# Mutating a minibinder against a bacterial reactive intermediate/imine deaminase

Target, bacterial reactive intermediate/imine deaminase: MKTIFTENAPAPVGPYAQAILTTNTNLLFCSGQLGIVRGQSSLVSQDVDKQAGQIFRNIEAVIEAAGCSAENIIKVNIFLTDLNDFAAVNKIFSDFFENHKPARSTVEVSRLPMDAKIEIECIAETS

Starting binder: GLSEEEKEARLQAAADRYIALQGDPSLTYELVMEESPNGYPKADLIVTDKDGNVSNVVLQAPKN

The predicted pose of the binder on its target:
């Protein structure tokens, strides 16, 4: 396996990697992302839509480091603290993926790190 | 755009930061420069620990 480390997304703040690339099965397992800009310690906004936008910028940087684009994402997990935010998130999701439709789960959780409203993780297939 | 010297300097700094985050002063590494079609400085980082275990890191530094 290979570890992914890019300076274009938030650095790990604990014992984990931004993503792990398998070497024999062409899969990329990405850590969950919060709406934080690289090098900063606070959320970009309290608005869920702005958090989601920054999350997808972070995801894009991580998967690009592995040679992937949004079309390579096969599974997305979305964690929300309030499912009423789903419609707003779905617009940002649709803008990022355009015509690509990854498998997706969306659930409500009690809390997220930094009191974020949303966290997103994904799995990609490398070509 | 970045010169090859600037790309190498940024990748060296990124390698040093990655190694520091591991918290193991015994780690040694080899940096292998790679072509990057997206324009970001990119390399393979071959990391060896004190027991001889080898790991591979895909390393990307900032473009600007």

All structures and binding effects here are computational predictions, with no experimental measurement behind them.

## Design 1: Asn56→Glu

The predicted binding change for Asn56→Glu is an increase over the starting binder. On binder strand 3, Asn56 lies against target Lys2 and hydrogen-bonds, backbone to backbone, with target Thr3. Glutamate keeps these contacts and adds a salt bridge to the lysine, and this pairing of opposite charges probably explains the gain. This design becomes the reference, the best so far, on which further mutations are made.

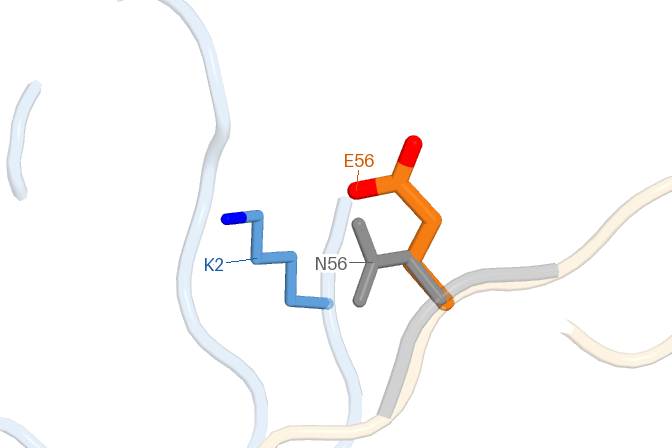
Asn56→Glu beside target Lys2, with the old side chain in gray, the new one in orange and the target residue in blue. The close-ups each come from a single predicted structure, whose polar contacts are dashed; only those that persist from model to model count as bonds in the text.

## Design 2: Pro62→Ser

Incorporating Pro62→Ser is predicted to leave affinity about the same. Pro62, in the binder loop after strand 3, rests on target Glu7. Serine instead hydrogen-bonds to that residue through its backbone and also bonds to target Arg38. The new polar contacts may simply offset the lost packing and rigidity of proline. The reference keeps Pro62.

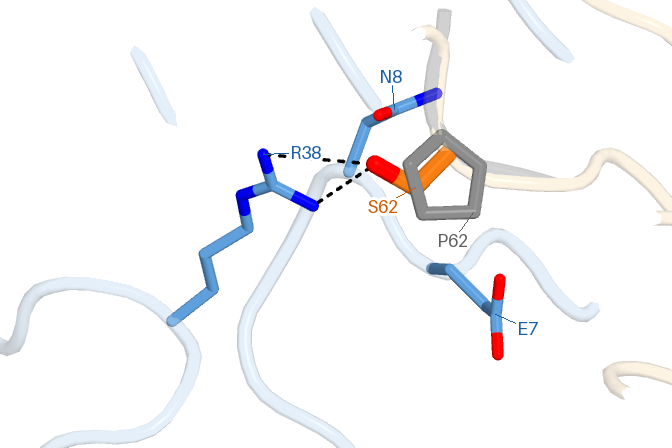
Pro62→Ser with target Glu7, Asn8 and Arg38.

## Design 3: Ala61→Asp

In the Ala61→Asp variant, the binder's predicted hold on the target is far weaker. The backbone of Ala61, just past strand 3, hydrogen-bonds to target Asn8. The mutant cannot be placed reliably on the target, so its contacts are unknown. Repulsion from nearby target Glu7 is a plausible cause, as is the larger side chain. The mutation is dropped.

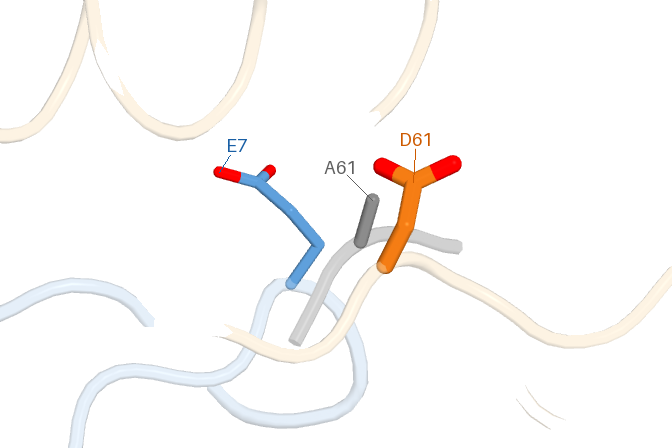
Ala61→Asp near target Glu7.

## Design 4: Leu21→Glu/Glu56→Lys/Gln60→Met

The computed binding change for Leu21→Glu/Glu56→Lys/Gln60→Met is a large decrease. On binder helix 1, Leu21 packs against target Phe5, whereas glutamate finds no lasting partner. Binder Lys56 loses the salt bridge and sets a positive charge beside target Lys2. On strand 3, Met60 keeps the backbone pairing and packing of Gln60 but loses its hydrogen bonds to target Thr6, Asn8 and Glu64.

Elsewhere, binder Asp44 gains a salt bridge to target Lys2, and binder Tyr40 leaves target Glu64. Each mutation removes a chemically well-matched contact, so none can be singled out. The reference stands.

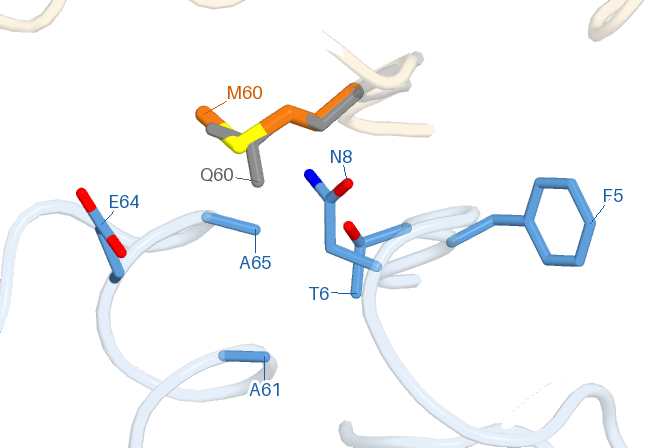
Gln60→Met with target Phe5, Thr6, Asn8, Ala61, Glu64 and Ala65.

## Design 5: Val58→Leu

Incorporating Val58→Leu is not expected to alter affinity appreciably. At this strand 3 position, either residue packs against target Lys2 and Ile4 and pairs with the backbone of target Thr3 and Phe5. Binder Lys42 loses its hydrogen bond to the backbone of target Ala65, at no evident net cost. The site appears to tolerate a slightly larger aliphatic side chain, but the reference retains valine.

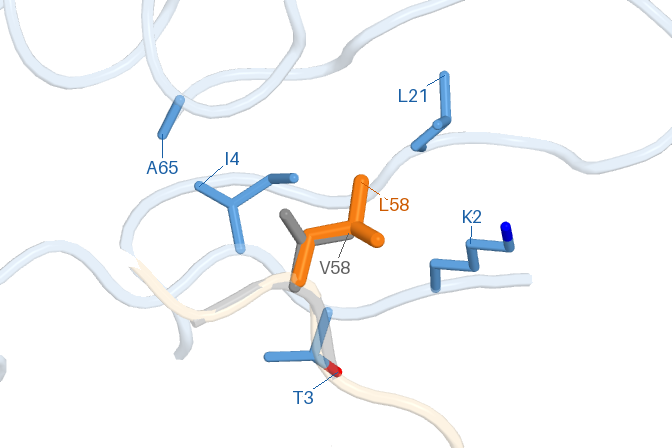
Val58→Leu with target Lys2, Thr3, Ile4, Leu21 and Ala65.

## Design 6: Tyr40→His

In the Tyr40→His variant, the modelled hold on the target is essentially unchanged. From a binder loop, Tyr40 leans on target Asn8 and Glu64. The smaller histidine ring trades that packing for a hydrogen bond to Asn8, apparently an even exchange. Tyr40 stays.

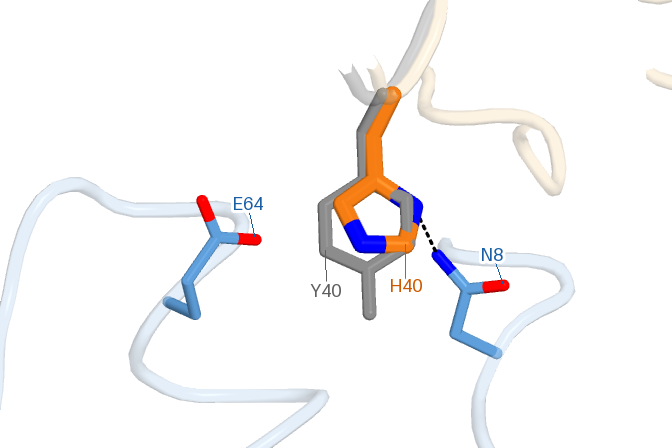
Tyr40→His with target Asn8 and Glu64.

## Design 7: Tyr18→Asp

For Tyr18→Asp, the predicted change in binding is a steep decrease. Tyr18 extends from binder helix 1 onto target Thr3 and Phe5. With aspartate, no dependable bound arrangement emerges. A short, charged side chain is presumably a poor substitute for an aromatic ring next to a hydrophobic phenylalanine. The mutation is not kept.

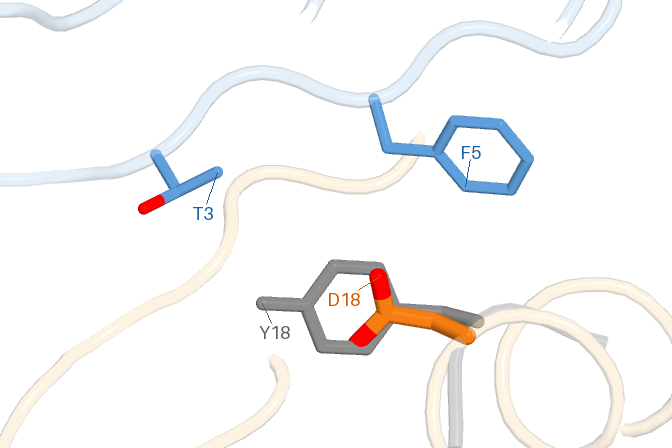
Tyr18→Asp with target Thr3 and Phe5.

## Design 8: Tyr18→Val

Incorporating Tyr18→Val is predicted to reduce affinity sharply. Valine still touches target Phe5 but no longer reaches target Thr3. Binder Leu21 also comes away from Phe5, and binder Tyr40 from target Glu64. Hydrophobicity alone therefore seems insufficient here: the reach and broad face of tyrosine may help seat the neighbouring residues too. The reference keeps Tyr18.

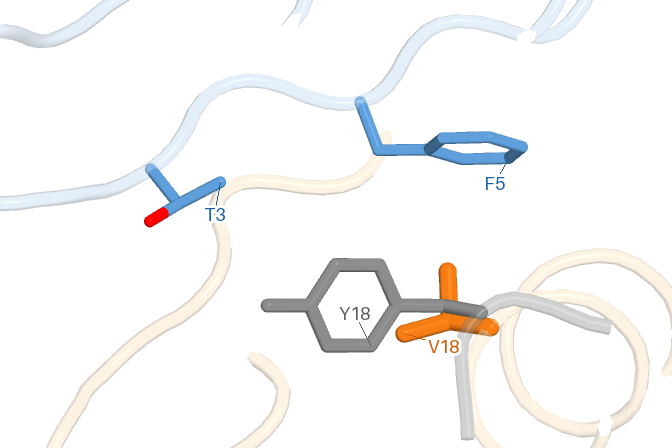
Tyr18→Val with target Thr3 and Phe5.

## Design 9: Tyr18→His/Lys42→Arg/Ala61→Leu

In the Tyr18→His/Lys42→Arg/Ala61→Leu variant, the binder's computed hold is much weaker. His18, like valine before it, meets target Phe5 but misses Thr3. On binder strand 2, Arg42 preserves the bond to the backbone of target Ala65. Binder Leu61 packs against target Glu7 and gives up the backbone bond to target Asn8.

Binder Ala14 and Leu21 also lose their packing, and binder Gln60 now bonds to target Thr6 through the backbone. The losses along helix 1 resemble those of design 8, although position 61 could contribute as well. None of these mutations is carried forward.

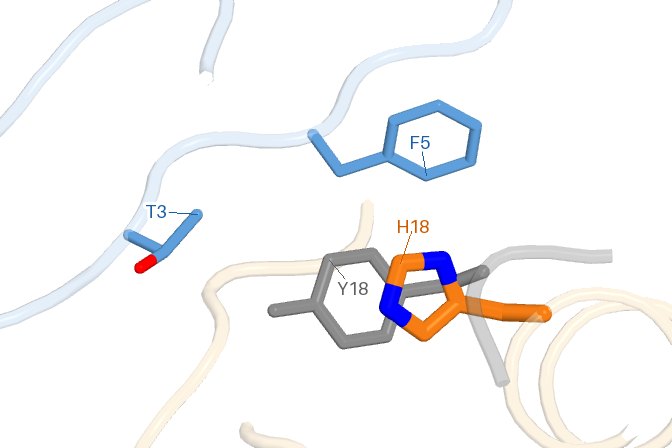
Tyr18→His with target Thr3 and Phe5.

## Design 10: Glu8→Arg/Val58→Ile/Pro62→Ala

The predicted binding change for Glu8→Arg/Val58→Ile/Pro62→Ala is an increase. Binder position 8, on helix 1, makes no persistent target contact with either side chain. Ile58 retains valine's packing against target Lys2 and Ile4, along with its backbone pairing. Ala62 replaces proline's packing against target Glu7 with a backbone hydrogen bond.

Isoleucine adds hydrophobic surface while keeping the β-branching that suits a strand, and alanine supplies the backbone NH that proline lacks. Either could help, as could the change in overall charge, but their effects cannot be separated, and a similar backbone bond brings no net gain in design 2. This design becomes the reference, with all three mutations joining Glu56.

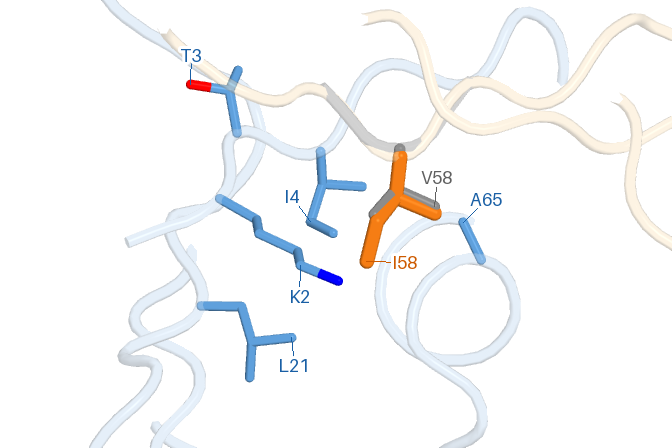
Val58→Ile with target Lys2, Thr3, Ile4, Leu21 and Ala65.

## Design 11: Glu30→Lys

Incorporating Glu30→Lys leaves predicted affinity about where it is. Neither residue at this position on binder strand 1 engages the target consistently, which probably explains why the charge reversal is tolerated. Binder Tyr40 loses contact with target Glu64, suggesting that this packing matters little by itself. The reference keeps Glu30.

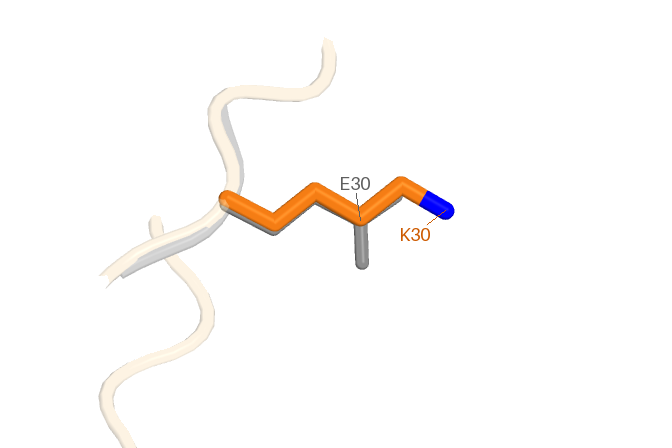
Glu30→Lys, with no target residue near enough to be drawn.

## Design 12: Arg17→Tyr/Ile58→Phe/Ala61→Met

In the Arg17→Tyr/Ile58→Phe/Ala61→Met variant, the predicted hold on the target is far weaker. On binder helix 1, Tyr17 keeps arginine's packing against target Phe5 but cannot form its salt bridge with target Glu7. Binder Phe58 additionally reaches target Leu21, and binder Met61 adds packing against Glu7.

Meanwhile, binder Ala14, Leu21 and Tyr40 lose contact with target Glu7, Phe5 and Glu64, respectively. The bulkier residues may be displacing the rest of the binder, or the missing salt bridge may dominate. The reference is unchanged.

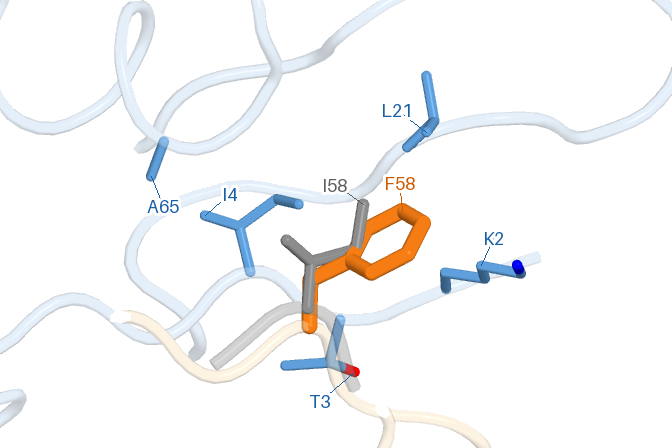
Ile58→Phe with target Lys2, Thr3, Ile4, Leu21 and Ala65.

## Design 13: Lys42→Ile/Ile58→Tyr/Asn64→Val

The modelled binding change for Lys42→Ile/Ile58→Tyr/Asn64→Val is a large decrease. Binder Ile42 has no side-chain donor to replace lysine's hydrogen bond to target Ala65. Tyr58 keeps the same partners as isoleucine, the binder's terminal residue 64 remains without a stable contact, and binder Lys63 gains a backbone bond to target Asn8.

These contacts do not readily explain so large a drop, since design 5 loses the Ala65 bond without penalty. An aromatic ring at position 58, shared with design 12, is a suspect but is never tested alone. All three mutations are dropped.

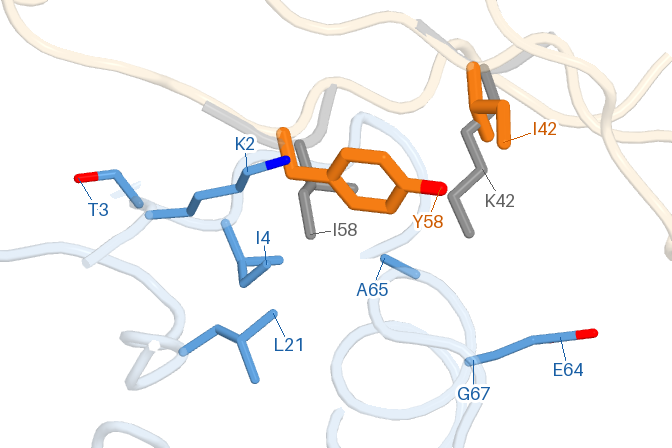
Ile58→Tyr/Lys42→Ile with target Lys2, Thr3, Ile4, Leu21, Glu64, Ala65 and Gly67.

## Design 14: Ala14→Leu/Leu21→Gln/Ala61→Gln

Incorporating Ala14→Leu/Leu21→Gln/Ala61→Gln is expected to reduce affinity greatly. On binder helix 1, Leu14 adds target Phe5 to alanine's contact with target Glu7, while polar Gln21 lets go of Phe5. Binder Gln61 keeps the backbone bond to target Asn8, binder Lys63 also bonds there, and binder Tyr40 leaves target Glu64. Lost hydrophobic packing at position 21 and crowding at the former alanines are both plausible causes. The reference stands.

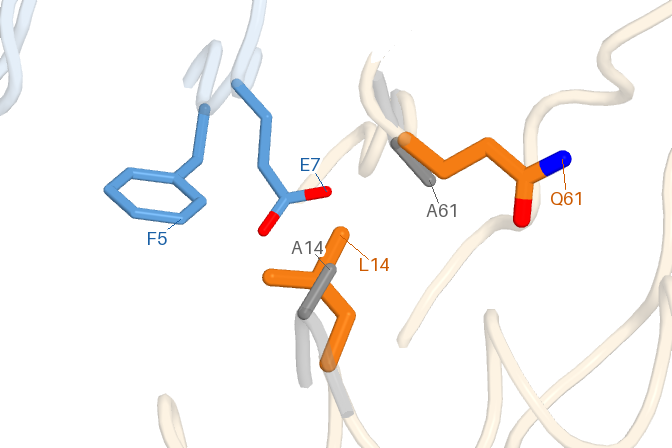
Ala14→Leu/Ala61→Gln with target Phe5 and Glu7.

## Design 15: Arg17→Pro/Val57→Ala/Leu59→Ser

In the Arg17→Pro/Val57→Ala/Leu59→Ser variant, the binder's expected hold is much weaker. In the reference, Arg17 engages target Phe5 and Glu7, while Val57 and Leu59 on strand 3 cover target Thr3 and Phe5, respectively. The mutant's placement is too uncertain to assign contacts. Proline probably disrupts helix 1, and the smaller strand residues offer less hydrophobic surface, but their shares of the loss are unknown. None is kept.

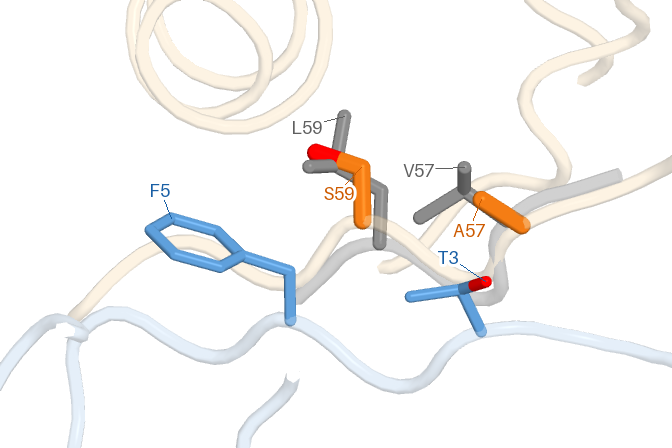
Val57→Ala/Leu59→Ser with target Thr3 and Phe5.

## Design 16: Ala14→Val

The predicted binding change for Ala14→Val is a decrease. Binder Ala14 touches target Glu7, and valine, like leucine in design 14, also reaches target Phe5. The added contact does not account for the loss. A small side chain may let helix 1 sit more comfortably against the target, and valine also favours helices less than alanine does. Ala14 stays.

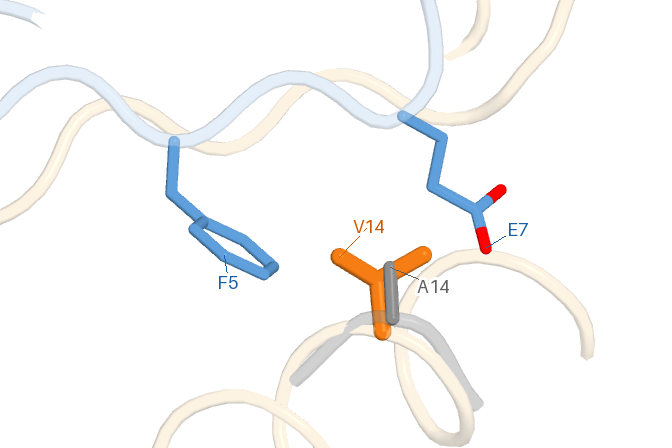
Ala14→Val with target Phe5 and Glu7.

## Design 17: Leu21→Gln/Leu59→Lys/Ala61→Val

Incorporating Leu21→Gln/Leu59→Lys/Ala61→Val is predicted to cut affinity severely. In the reference, binder Leu21 and Leu59 both lie against target Phe5, and binder Ala61 bonds to target Asn8. The mutant yields no trustworthy model of the complex. Polar and charged side chains probably spoil the hydrophobic surroundings of Phe5, and the added bulk at position 61 may contribute. The mutations are discarded.

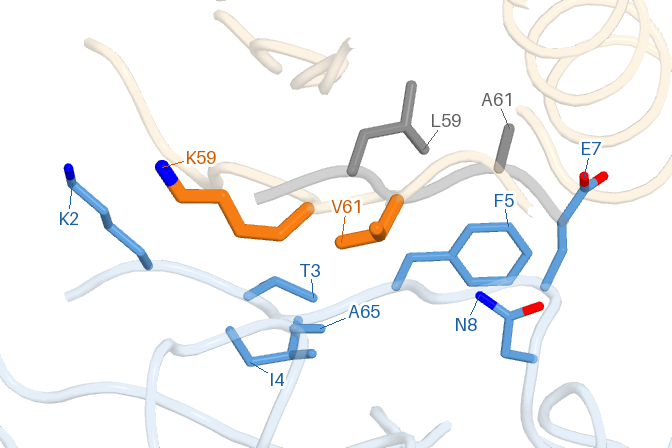
Leu59→Lys/Ala61→Val, laid onto the reference's pose, with target Lys2, Thr3, Ile4, Phe5, Glu7, Asn8 and Ala65.

## Final design

The best overall is design 10, which carries Glu8→Arg/Asn56→Glu/Val58→Ile/Pro62→Ala. Its predicted binding is far better than that of the starting binder, and its interface is modelled with confidence. Binder Glu56 still lies against target Lys2, although the salt bridge of design 1 does not appear in this model.

Final binder: GLSEEEKRARLQAAADRYIALQGDPSLTYELVMEESPNGYPKADLIVTDKDGNVSEVILQAAKN

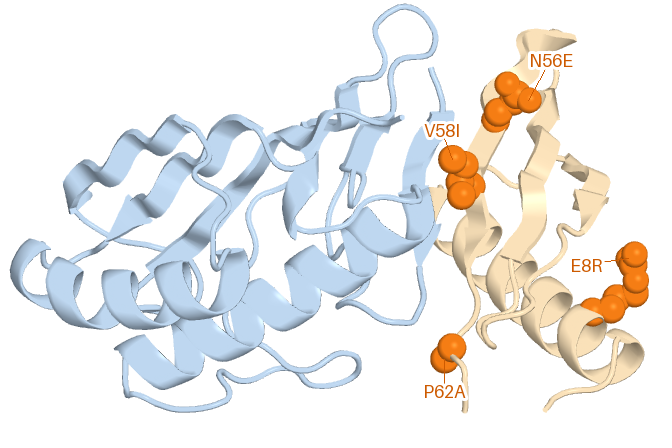
The final complex, with the target in pale blue, the binder in pale orange and the side chains that differ from the start as orange spheres.

## What this target wants from a binder

The predictions favour a binder strand that pairs with the target's N-terminal segment, joining the backbones of binder positions 56, 58 and 60 to target Thr3, Phe5 and Glu7. Along it, they favour glutamate at 56 beside target Lys2 and an aliphatic residue at 58 against target Ile4. The best design also keeps Gln60, whose amide can hydrogen-bond to target Thr6 and Asn8.

Target Phe5 is the centre of the modelled packing, surrounded by binder Arg17, Tyr18, Leu21 and Leu59, with Val57 nearby on target Thr3. The evidence is clearest for Tyr18, where both aspartate and valine alone sharply lower predicted binding. Support for the hydrophobic residues at 21, 57 and 59, and for Arg17 opposite target Glu7, comes only from combined mutations.

The predictions also favour keeping alanine at binder positions 14 and 61, while positions 30, 40 and 62 tolerate the substitutions tried. They argue against aspartate at 61 and, less directly, against larger residues there, aromatic rings at 58, proline within helix 1 and polar replacements for the leucines around target Phe5. Larger side chains that reach additional target residues repeatedly accompany weaker predicted binding, so preserving the existing fit appears to matter more than extending it.